# Editing a minibinder against the transcriptional regulator MraZ

The target is MraZ from a Deltaproteobacteria bacterium.

Target sequence: MGNPAPANGMFRGNFEHVVDDKGRVAIPARFREALSGLHEERLVVTKFGHRGRRCLDAYPLGTWRRFERRILSKNRFHQRVIAFSNYYVGGAQECQLDGQGRILIPDDLRKYARLGRAAMFAGDIDKFRIWNTETWQEVFEKDEHFVLDNPELLAELEL

Starting binder: MITLDELIDELEEVALKMIKAGKSKEEYQQALLDEFDKKLPDPDMMFFMAFINFLDYIEELAKKQ

Backbone model:
């Protein structure tokens, strides 16, 4: 165990968990530690996508409320902000951790992300993503190839 | 073919000009959003999320003027 679950709720690592017949899935122990450090048992789950592949974004409730305020503060008359808000904020659903550290992922979100019997949880610092495991593997391989094939990108990031 | 980094650099110049000219938050955000749409008409969702962070940065920059 590297970094203990920090008080600021950092989510790191990739963890595969089984989704049961009712759509419940255990939140990874490392992520539950981060949520505990935030004193939070509620998540907001919404639709997301990367490289043309669908996934879910999951936020601790407090983190979500801060993000929601940021979006609502933007130019709400611009069509791109309107469309994004309808998709991301309008599609968001609150999920409660149960006594066994699981959440129920709503059926429409499971269908959106094409979740099967296995889901991959991927940390993203102050939130995390939930992927169909096969889809995640394809996206990760593309990201890996991009990084390894473009060493000049690392120099531009001063790494 | 523009990278997000290149677009952000260009948009920062636009924003600074508008802030120095006394443009409102609504005015410079509109211009920045229009330029983002023009330069990246089909952005990956991660690019748009990074752009939201950029708009926050510009807003903080404007407060220091």
């Amino acid at each position: 165990m590297g970094n203990p679950a920090p008080a600021n709720g950092m989510f790191r690592g990739n963890f595969e968990h089984v989704v049961d017949d009712k759509g419940r899935v255990a939140i990874p122990a490392r992520f539950r530690e981060a949520l505990s450090g935030l004193h939070e048992e509620r998540l907001v789950v919404t639709k997301f996508g990367h490289r043309g592949r669908r996934c879910l974004d999951a936020y601790p409730l407090g983190t979500w409320r801060r993000f929601e305020r940021r979006i609502l503060s933007k130019n709400r008359f611009h069509q791109r902000v309107i469309a994004f808000s309808n998709y991301y904020v309008g599609g968001a659903q609150e999920c409660q951790l149960d006594g066994q550290g699981r959440i129920l992922i709503p059926d429409d979100l499971r269908k959106y992300a094409r979740l099967g019997r296995a889901a991959m949880f991927a940390g993203d610092i102050d939130k995390f993503r939930i992927w169909n495991t096969e889809t995640w593997q394809e996206v990760f391989e593309k990201d890996e190839h991009f990084v390894l094939d473009n060493p000049e990108l690392l120099a531009e990031l001063e790494l | 073919m523009i990278t997000l980094d290149e677009l952000i650099d260009e948009l920062e110049e636009v924003a600074l000009k508008m802030i120095k000219a006394g443009k409102s938050k609504e005015e410079y955000q509109q211009a920045l959003l229009d330029e983002f749409d023009k330069k990246l008409p089909d952005p990956d969702m991660m690019f748009f999320m990074a752009f939201i962070n950029f708009l926050d940065y510009i807003e903080e920059l404007a407060k220091k003027q």

Every structure and binding outcome here is a computer prediction, and none is measured in an assay.

## 1. Leu33Tyr and Phe48Trp

Problem: Binder Leu33, in helix 2, rests against target His78 and Val81. Binder Phe48, in helix 3, lies on target Arg80 and Phe84. Are Leu33Tyr and Phe48Trp predicted to disrupt association with the target?

Solution: Yes, predicted association suffers, and the starting design remains the current lead. The variant has no reliable placement. Both replacements are bulkier and may crowd the interface, though either could be responsible.

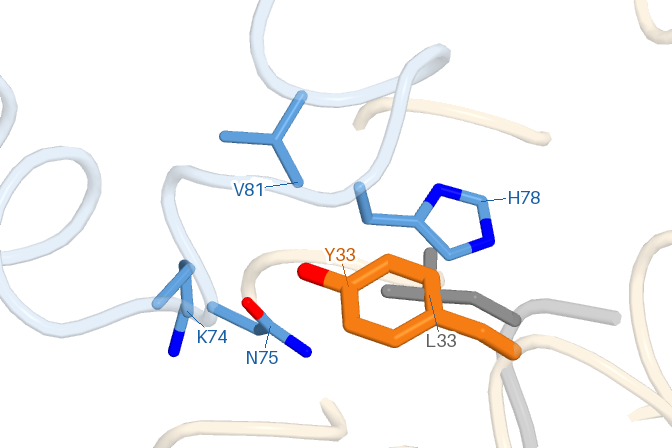
Leu33Tyr near target Lys74, Asn75, His78 and Val81, with the old side chain gray, the new one orange and target residues blue. The close-ups each come from a single predicted structure, whose polar contacts are dashed; the text counts only contacts that most of the models share.

## 2. Gln30Val, Pro43Ala and Asn53Asp

Problem: Binder Gln30 in helix 2 hydrogen-bonds to target Asn75, loop residue Pro43 leans on target Arg80, and Asn53 in helix 3 hydrogen-bonds to target Arg70. Do Gln30Val, Pro43Ala and Asn53Asp make a weaker or stronger predicted partner?

Solution: Stronger, it appears, and all three edits enter the current lead. Val30 sits against Asn75, Ala43 only grazes Arg80, and binder Met45 gains contact with target Tyr88. Asp53 forms a salt bridge with Arg70. That charge pairing is a plausible benefit, but no variant isolates it.

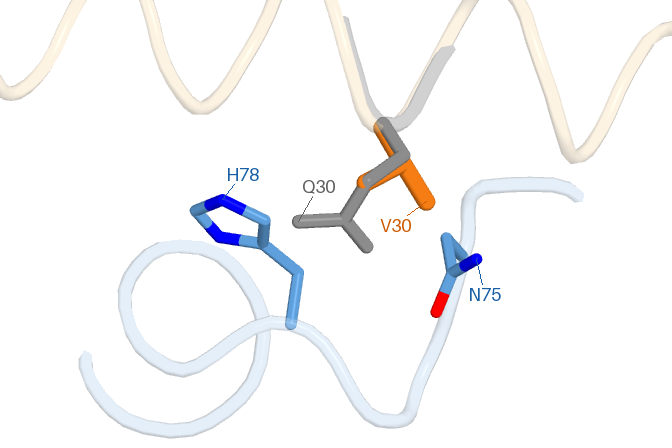
Gln30Val beside target Asn75 and His78.

## 3. Asp37Ser

Problem: Binder Asp37, in helix 2, lies against target Arg80 and forms a salt bridge with it. True or false: Asp37Ser is expected to cost some binding.

Solution: False; predicted binding increases, and Ser37 joins the current lead. Serine only brushes target His78 and Arg80, while the backbone of binder Ala43 gains a hydrogen bond to Arg80. Giving up the salt bridge may free the arginine to engage the binder's loop.

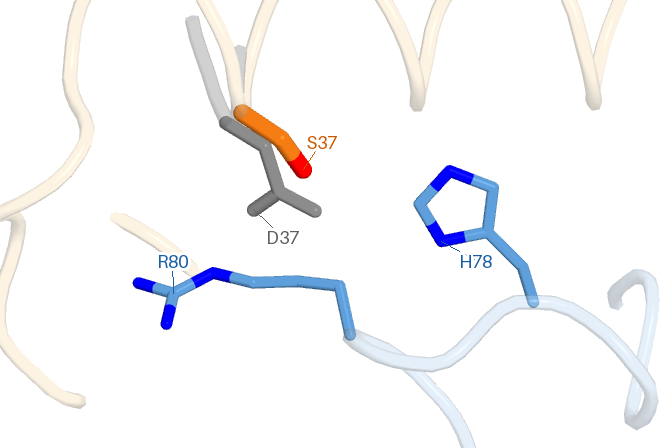
Asp37Ser beside target His78 and Arg80.

## 4. Asp34Val, Phe36Ile and Met45Gly

Problem: In binder helix 2, Asp34 hydrogen-bonds to target His78 and Phe36 touches target Arg80. Met45, in helix 3, nestles against target Phe48, Tyr87 and Tyr88. With Asp34Val, Phe36Ile and Met45Gly, is the binder predicted to hold on more tightly?

Solution: Seemingly not; its modelled grip loosens greatly, and the edits are dropped. No trustworthy complex emerges. Valine has no side-chain hydrogen bond to offer, isoleucine lacks the ring, and glycine would leave the aromatic patch uncovered. Any of these could contribute.

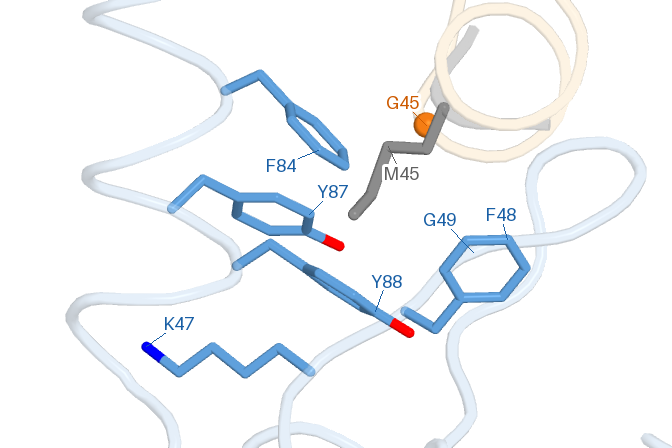
Met45Gly near target Phe48, Phe84, Tyr87 and Tyr88.

## 5. Phe48Met

Problem: In the current lead, binder Phe48 covers target Arg80, Val81 and Phe84, along one helical face. Is Phe48Met predicted to be an improvement?

Solution: No, it is a predicted step backward, so phenylalanine stays. Methionine reaches the same target residues, but neighboring contacts shift. Binder Ile52 trades target Lys74 for Phe84, binder Phe47 settles on target His50, and binder Val30 leaves target Asn75. A rigid ring probably fills this site better than a flexible chain.

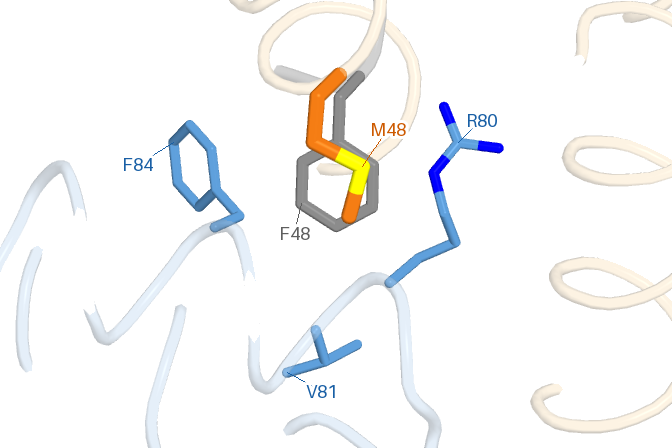
Phe48Met against target Arg80, Val81 and Phe84.

## 6. Phe48Met and Met49Lys

Problem: Binder Phe48 contacts target Arg80, Val81 and Phe84, and its helix 3 neighbor Met49 tucks among target Phe67, Phe84 and Tyr88. Do Phe48Met and Met49Lys disrupt the modelled association?

Solution: Yes, severely, and neither is kept. The predicted binding position is uncertain. The setback is larger than with Phe48Met alone, which suggests that a charge among these aromatic rings adds a penalty.

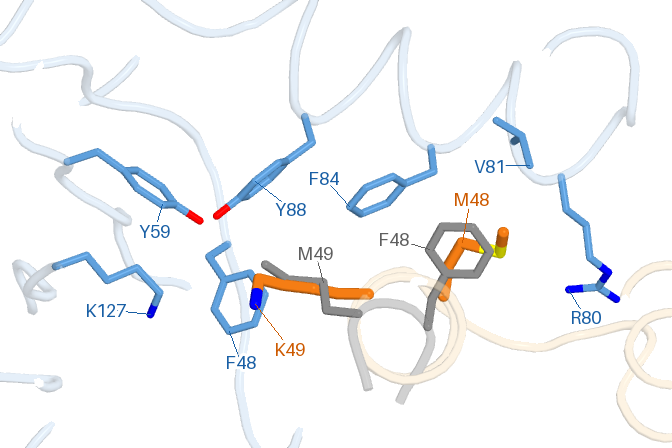
Met49Lys and Phe48Met near target Phe48, Arg80, Val81, Phe84 and Tyr88.

## 7. Glu26Ile, Phe36Pro and Leu55Met

Problem: In binder helix 2, Glu26 skims target Asn75 and Phe36 rests on target Arg80. Leu55, in helix 3, lies along target Lys74. Do Glu26Ile, Phe36Pro and Leu55Met give a weaker or stronger predicted partner?

Solution: Much weaker, it appears, so the current lead stands. The variant cannot be placed with confidence. Proline lacks the backbone hydrogen needed for regular helical bonding, making Phe36Pro a suspect, though the other edits cannot be cleared.

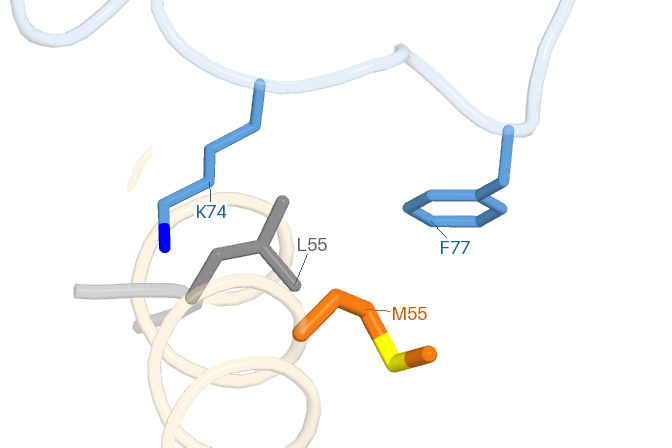
Leu55Met beside target Lys74 and Phe77.

## 8. Leu33Ala

Problem: Binder Leu33 reaches from helix 2 to target His78 and Val81. True or false: Leu33Ala is expected to cost some binding.

Solution: True, much predicted binding is lost, and leucine stays. Alanine touches His78 but no longer Val81. Binder Phe36, Ile52 and Val30 lose target Arg80, Ile71 and Asn75, respectively. New contacts from binder Glu26 and Val30 to target Phe77, and from the binder's Ser37 backbone to Arg80, do not compensate. Leucine seems to fill a space that keeps both helices seated.

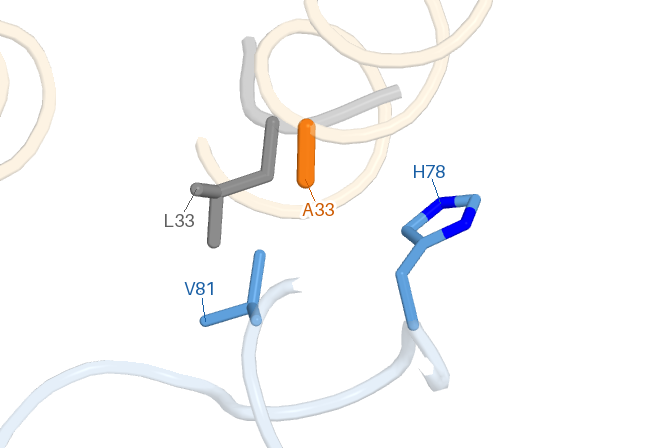
Leu33Ala beside target His78 and Val81.

## 9. Met46Gln and Phe47Asp

Problem: Early in binder helix 3, Met46 lies across the target's strand residues Phe48 and His50, while Phe47 just reaches His50. Do Met46Gln and Phe47Asp tighten the predicted hold?

Solution: Seemingly not; the modelled grip loosens, and both are discarded. Gln46 retains His50 but loses target Phe48, Asp47 has no lasting target contact, and the binder's Ala43 backbone loses its bond to target Arg80. Polar side chains probably cover this ring-lined surface less well.

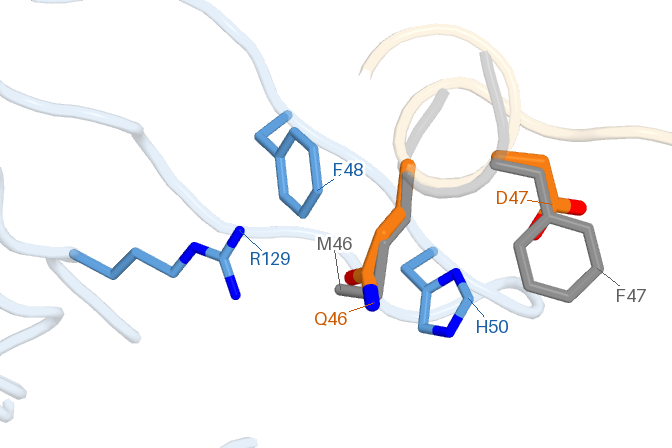
Met46Gln and Phe47Asp near target Phe48, His50 and Arg129.

## 10. Ala43Gln, Met45Phe and Phe48Tyr

Problem: The backbone of binder Ala43 hydrogen-bonds to target Arg80. Binder Met45 contacts target Phe48, Tyr87 and Tyr88, and binder Phe48 contacts target Arg80, Val81 and Phe84. Are Ala43Gln, Met45Phe and Phe48Tyr predicted to improve on the current lead?

Solution: No, the prediction is a long step backward, and none is kept. No dependable binding arrangement is found. All three edits add bulk, so crowding is possible, but their effects cannot be separated.

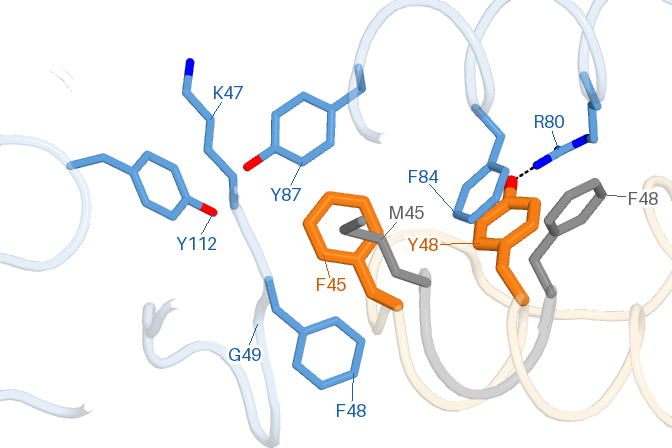
Met45Phe and Phe48Tyr near target Phe48, Arg80, Phe84 and Tyr87.

## 11. Leu33Phe and Asp53Arg

Problem: Binder Leu33 fits against target His78 and Val81, and binder Asp53 pairs with target Arg70. Are Leu33Phe and Asp53Arg expected to disrupt association?

Solution: Yes, predicted association falls sharply, and the current lead is unchanged. The complex is too uncertain to read contacts from. Arg53 would face a like charge, and phenylalanine may be too large for the leucine's place, as tyrosine may be in variant 1.

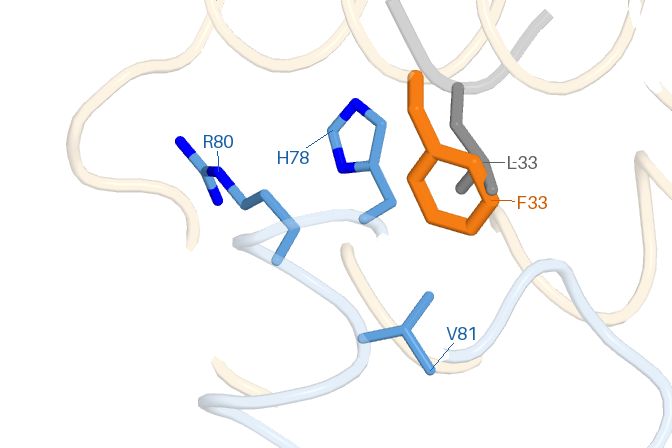
Leu33Phe near target His78, Arg80 and Val81.

## 12. Glu26Met, Phe36Arg and Met45Glu

Problem: Binder Glu26 makes glancing contact with target Asn75, binder Phe36 lies on target Arg80, and binder Met45 meets target Phe48, Tyr87 and Tyr88. Do Glu26Met, Phe36Arg and Met45Glu make a weaker or stronger predicted partner?

Solution: Far weaker, it appears, and the edits are set aside. The variant has no convincing docked position. Arg36 could repel Arg80, and Glu45 would bring a charge into an aromatic patch, but neither is tested alone.

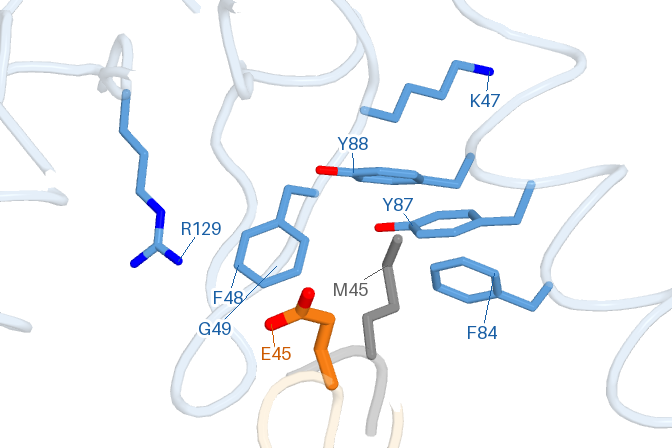
Met45Glu near target Phe48, Phe84, Tyr87 and Tyr88.

## 13. Met49Lys

Problem: Binder Met49 sits among target Phe67, Phe84 and Tyr88. True or false: Met49Lys by itself is expected to cost some binding.

Solution: True, predicted binding drops steeply, so methionine stays. Its replacement leaves the binder without a reliable placement. Lysine is similarly long and flexible, but its charged tip must shed water to enter this pocket, which is probably costly.

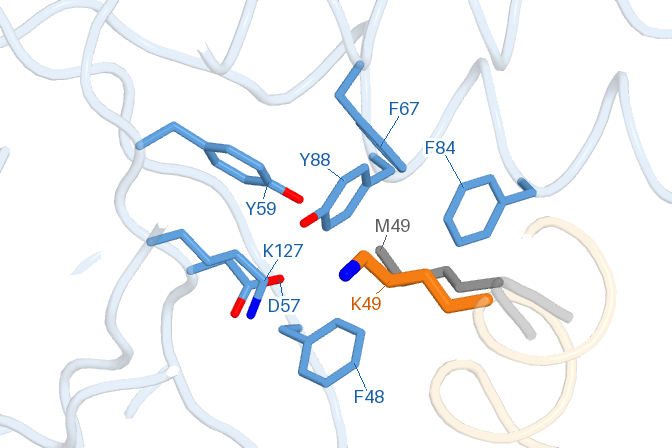
Met49Lys near target Phe48, Phe67, Phe84 and Tyr88.

## 14. Glu26Asp and Gln29Met

Problem: In binder helix 2, Glu26 brushes target Asn75, and Gln29 now makes only faint contact with target Ser73, Lys74 and Asn75. Do Glu26Asp and Gln29Met tighten the predicted hold?

Solution: Seemingly yes, by a large margin, and this variant becomes the current lead. Asp26 forms a salt bridge with target Arg76. Binder Lys25, Asp26, Met29 and Val30 all gather against target Phe77, with Val30 leaving Asn75. Covering that ring and pairing the charge probably outweigh the new closeness of Lys25 to the like-charged Arg76. The two edits share the credit.

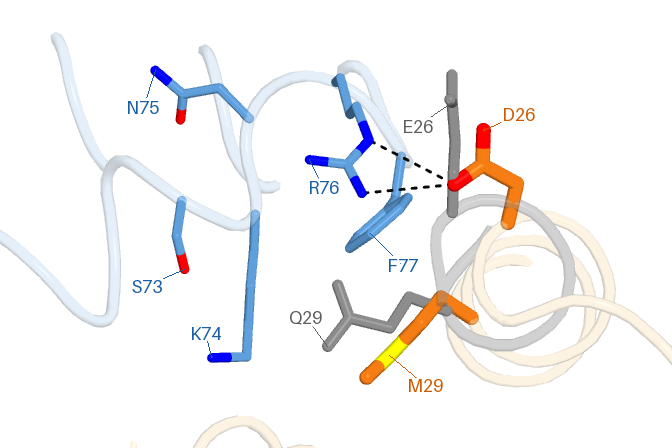
Gln29Met and Glu26Asp near target Lys74, Asn75, Arg76 and Phe77.

## 15. Met46Gln and Met49Lys

Problem: In the current lead, binder Met46 touches target Phe48 and His50, and binder Met49 touches target Phe48, Phe67, Phe84 and Tyr88. Are Met46Gln and Met49Lys predicted to be an improvement?

Solution: No, they bring a major predicted setback, and both methionines stay. The binding geometry is uncertain. Both edits put polar groups against a largely nonpolar surface, and Met49Lys alone does comparable harm in variant 13.

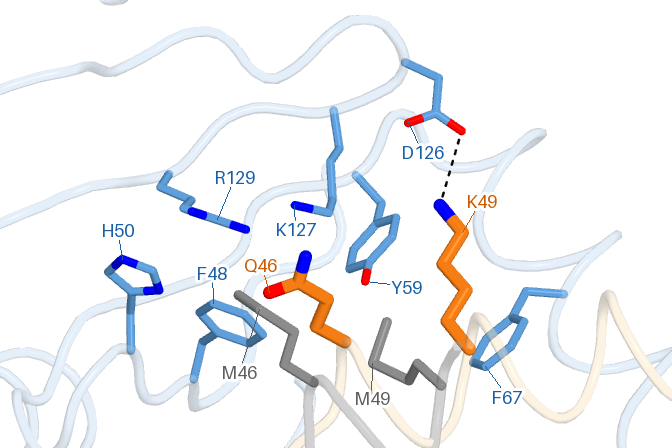
Met49Lys and Met46Gln near target Phe48, His50, Tyr59 and Phe67.

## 16. Met49Lys

Problem: With Asp26 and Met29 in place, binder Met49 is surrounded by target Phe48, Phe67, Phe84 and Tyr88. Does Met49Lys alone disrupt the modelled association in this setting?

Solution: Yes, heavily, and it is not kept. This time the contacts can be read. Lysine touches the same rings, forms a salt bridge with target Asp57 and hydrogen-bonds to target Tyr59 and Tyr88, but it also approaches the positive target Lys127. The new bonds apparently cannot repay the cost of burying a charge near a like charge.

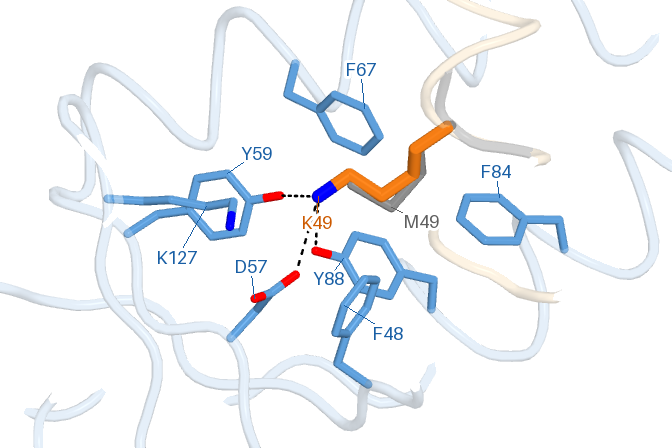
Met49Lys among target Asp57, Tyr59, Phe84, Tyr88 and Lys127.

## 17. Lys25Glu and Met49Lys

Problem: Binder Lys25, in helix 2, rests on target Phe77 close to the like-charged Arg76. Binder Met49 fills the target's aromatic pocket. Do Lys25Glu and Met49Lys give a weaker or stronger predicted partner?

Solution: Much weaker, it appears, and the current lead stands. No credible complex is obtained. Glu25 might complement Arg76, but Met49Lys is damaging enough alone that the value of Lys25Glu remains unknown.

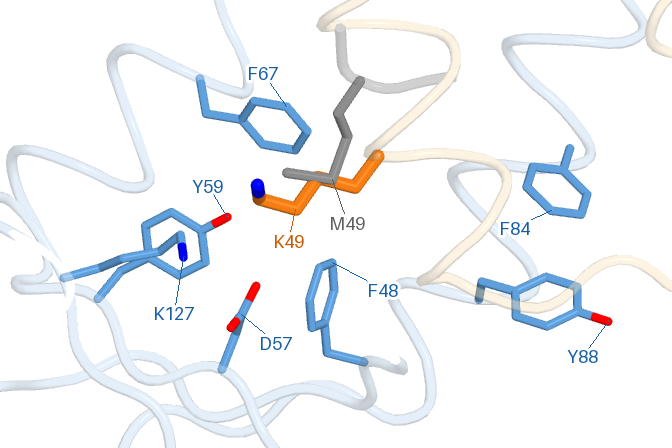
Met49Lys near target Asp57, Phe67, Tyr88 and Lys127.

## 18. Lys64Glu

Problem: Binder Lys64, at the far end of helix 3, has no persistent contact with the target. True or false: Lys64Glu is expected to cost some binding.

Solution: True, the predicted loss is large, and lysine stays. Glu64 makes no persistent target contact either, so the contacts do not explain this result.

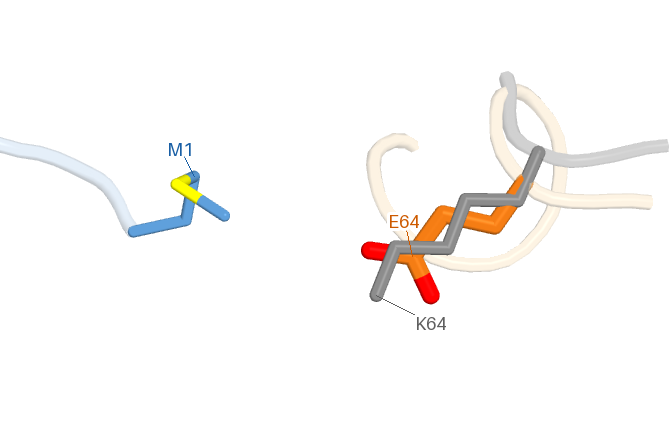
Lys64Glu with target Met1, showing the old binder laid onto the new pose.

## The final design

Variant 14 is the best overall, with a confidently modelled interface and far better predicted binding than the start. It carries Glu26Asp, Gln29Met, Gln30Val, Asp37Ser, Pro43Ala and Asn53Asp.

Final binder: MITLDELIDELEEVALKMIKAGKSKDEYMVALLDEFSKKLPDADMMFFMAFIDFLDYIEELAKKQ

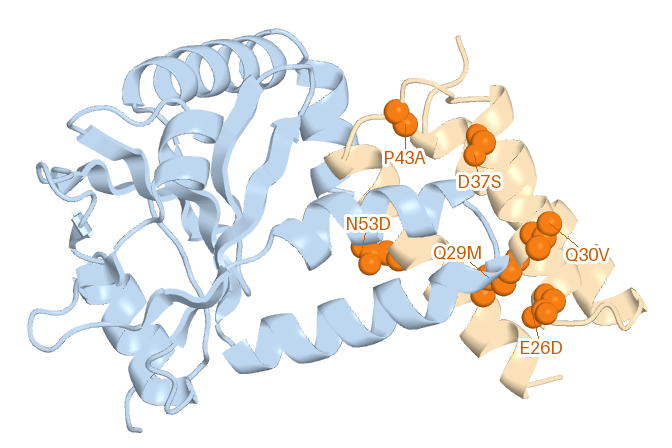
The final complex, with the target pale blue, the binder pale orange and side chains that differ from the start as orange spheres.

## What this target wants from a binder

The predictions favor a nonpolar face on binder helix 3. Met45, Met46 and Met49 cover the aromatic surface formed by target Phe48, Phe67, Phe84, Tyr87 and Tyr88, while binder Phe48 lays its ring against target Arg80, Val81 and Phe84. Single edits support methionine over lysine at binder position 49 and phenylalanine over methionine at 48. Farther along, binder Ile52 and Leu55 lie against target Lys74, and the acidic Asp53 and Asp56 meet target Arg70, with Asp56 also pairing with Lys74.

On binder helix 2, the predictions favor leucine at 33 to reach target Val81, nonpolar Met29 and Val30 against target Phe77, and Asp26 beside target Arg76. Binder Asp34 bonds to target His78, and binder Phe36 rests on target Arg80. Serine is preferred to aspartate at 37, possibly because it lets Arg80 bond to the backbone of the binder's loop.

The clearest edits to avoid are lysine at binder position 49, alanine at 33 and, for reasons unexplained, glutamate at 64. Larger rings at 33, 45 or 48, polar residues at 45 to 47, proline at 36 and arginine at 36 or 53 are also suspect, though they are seen only alongside other edits.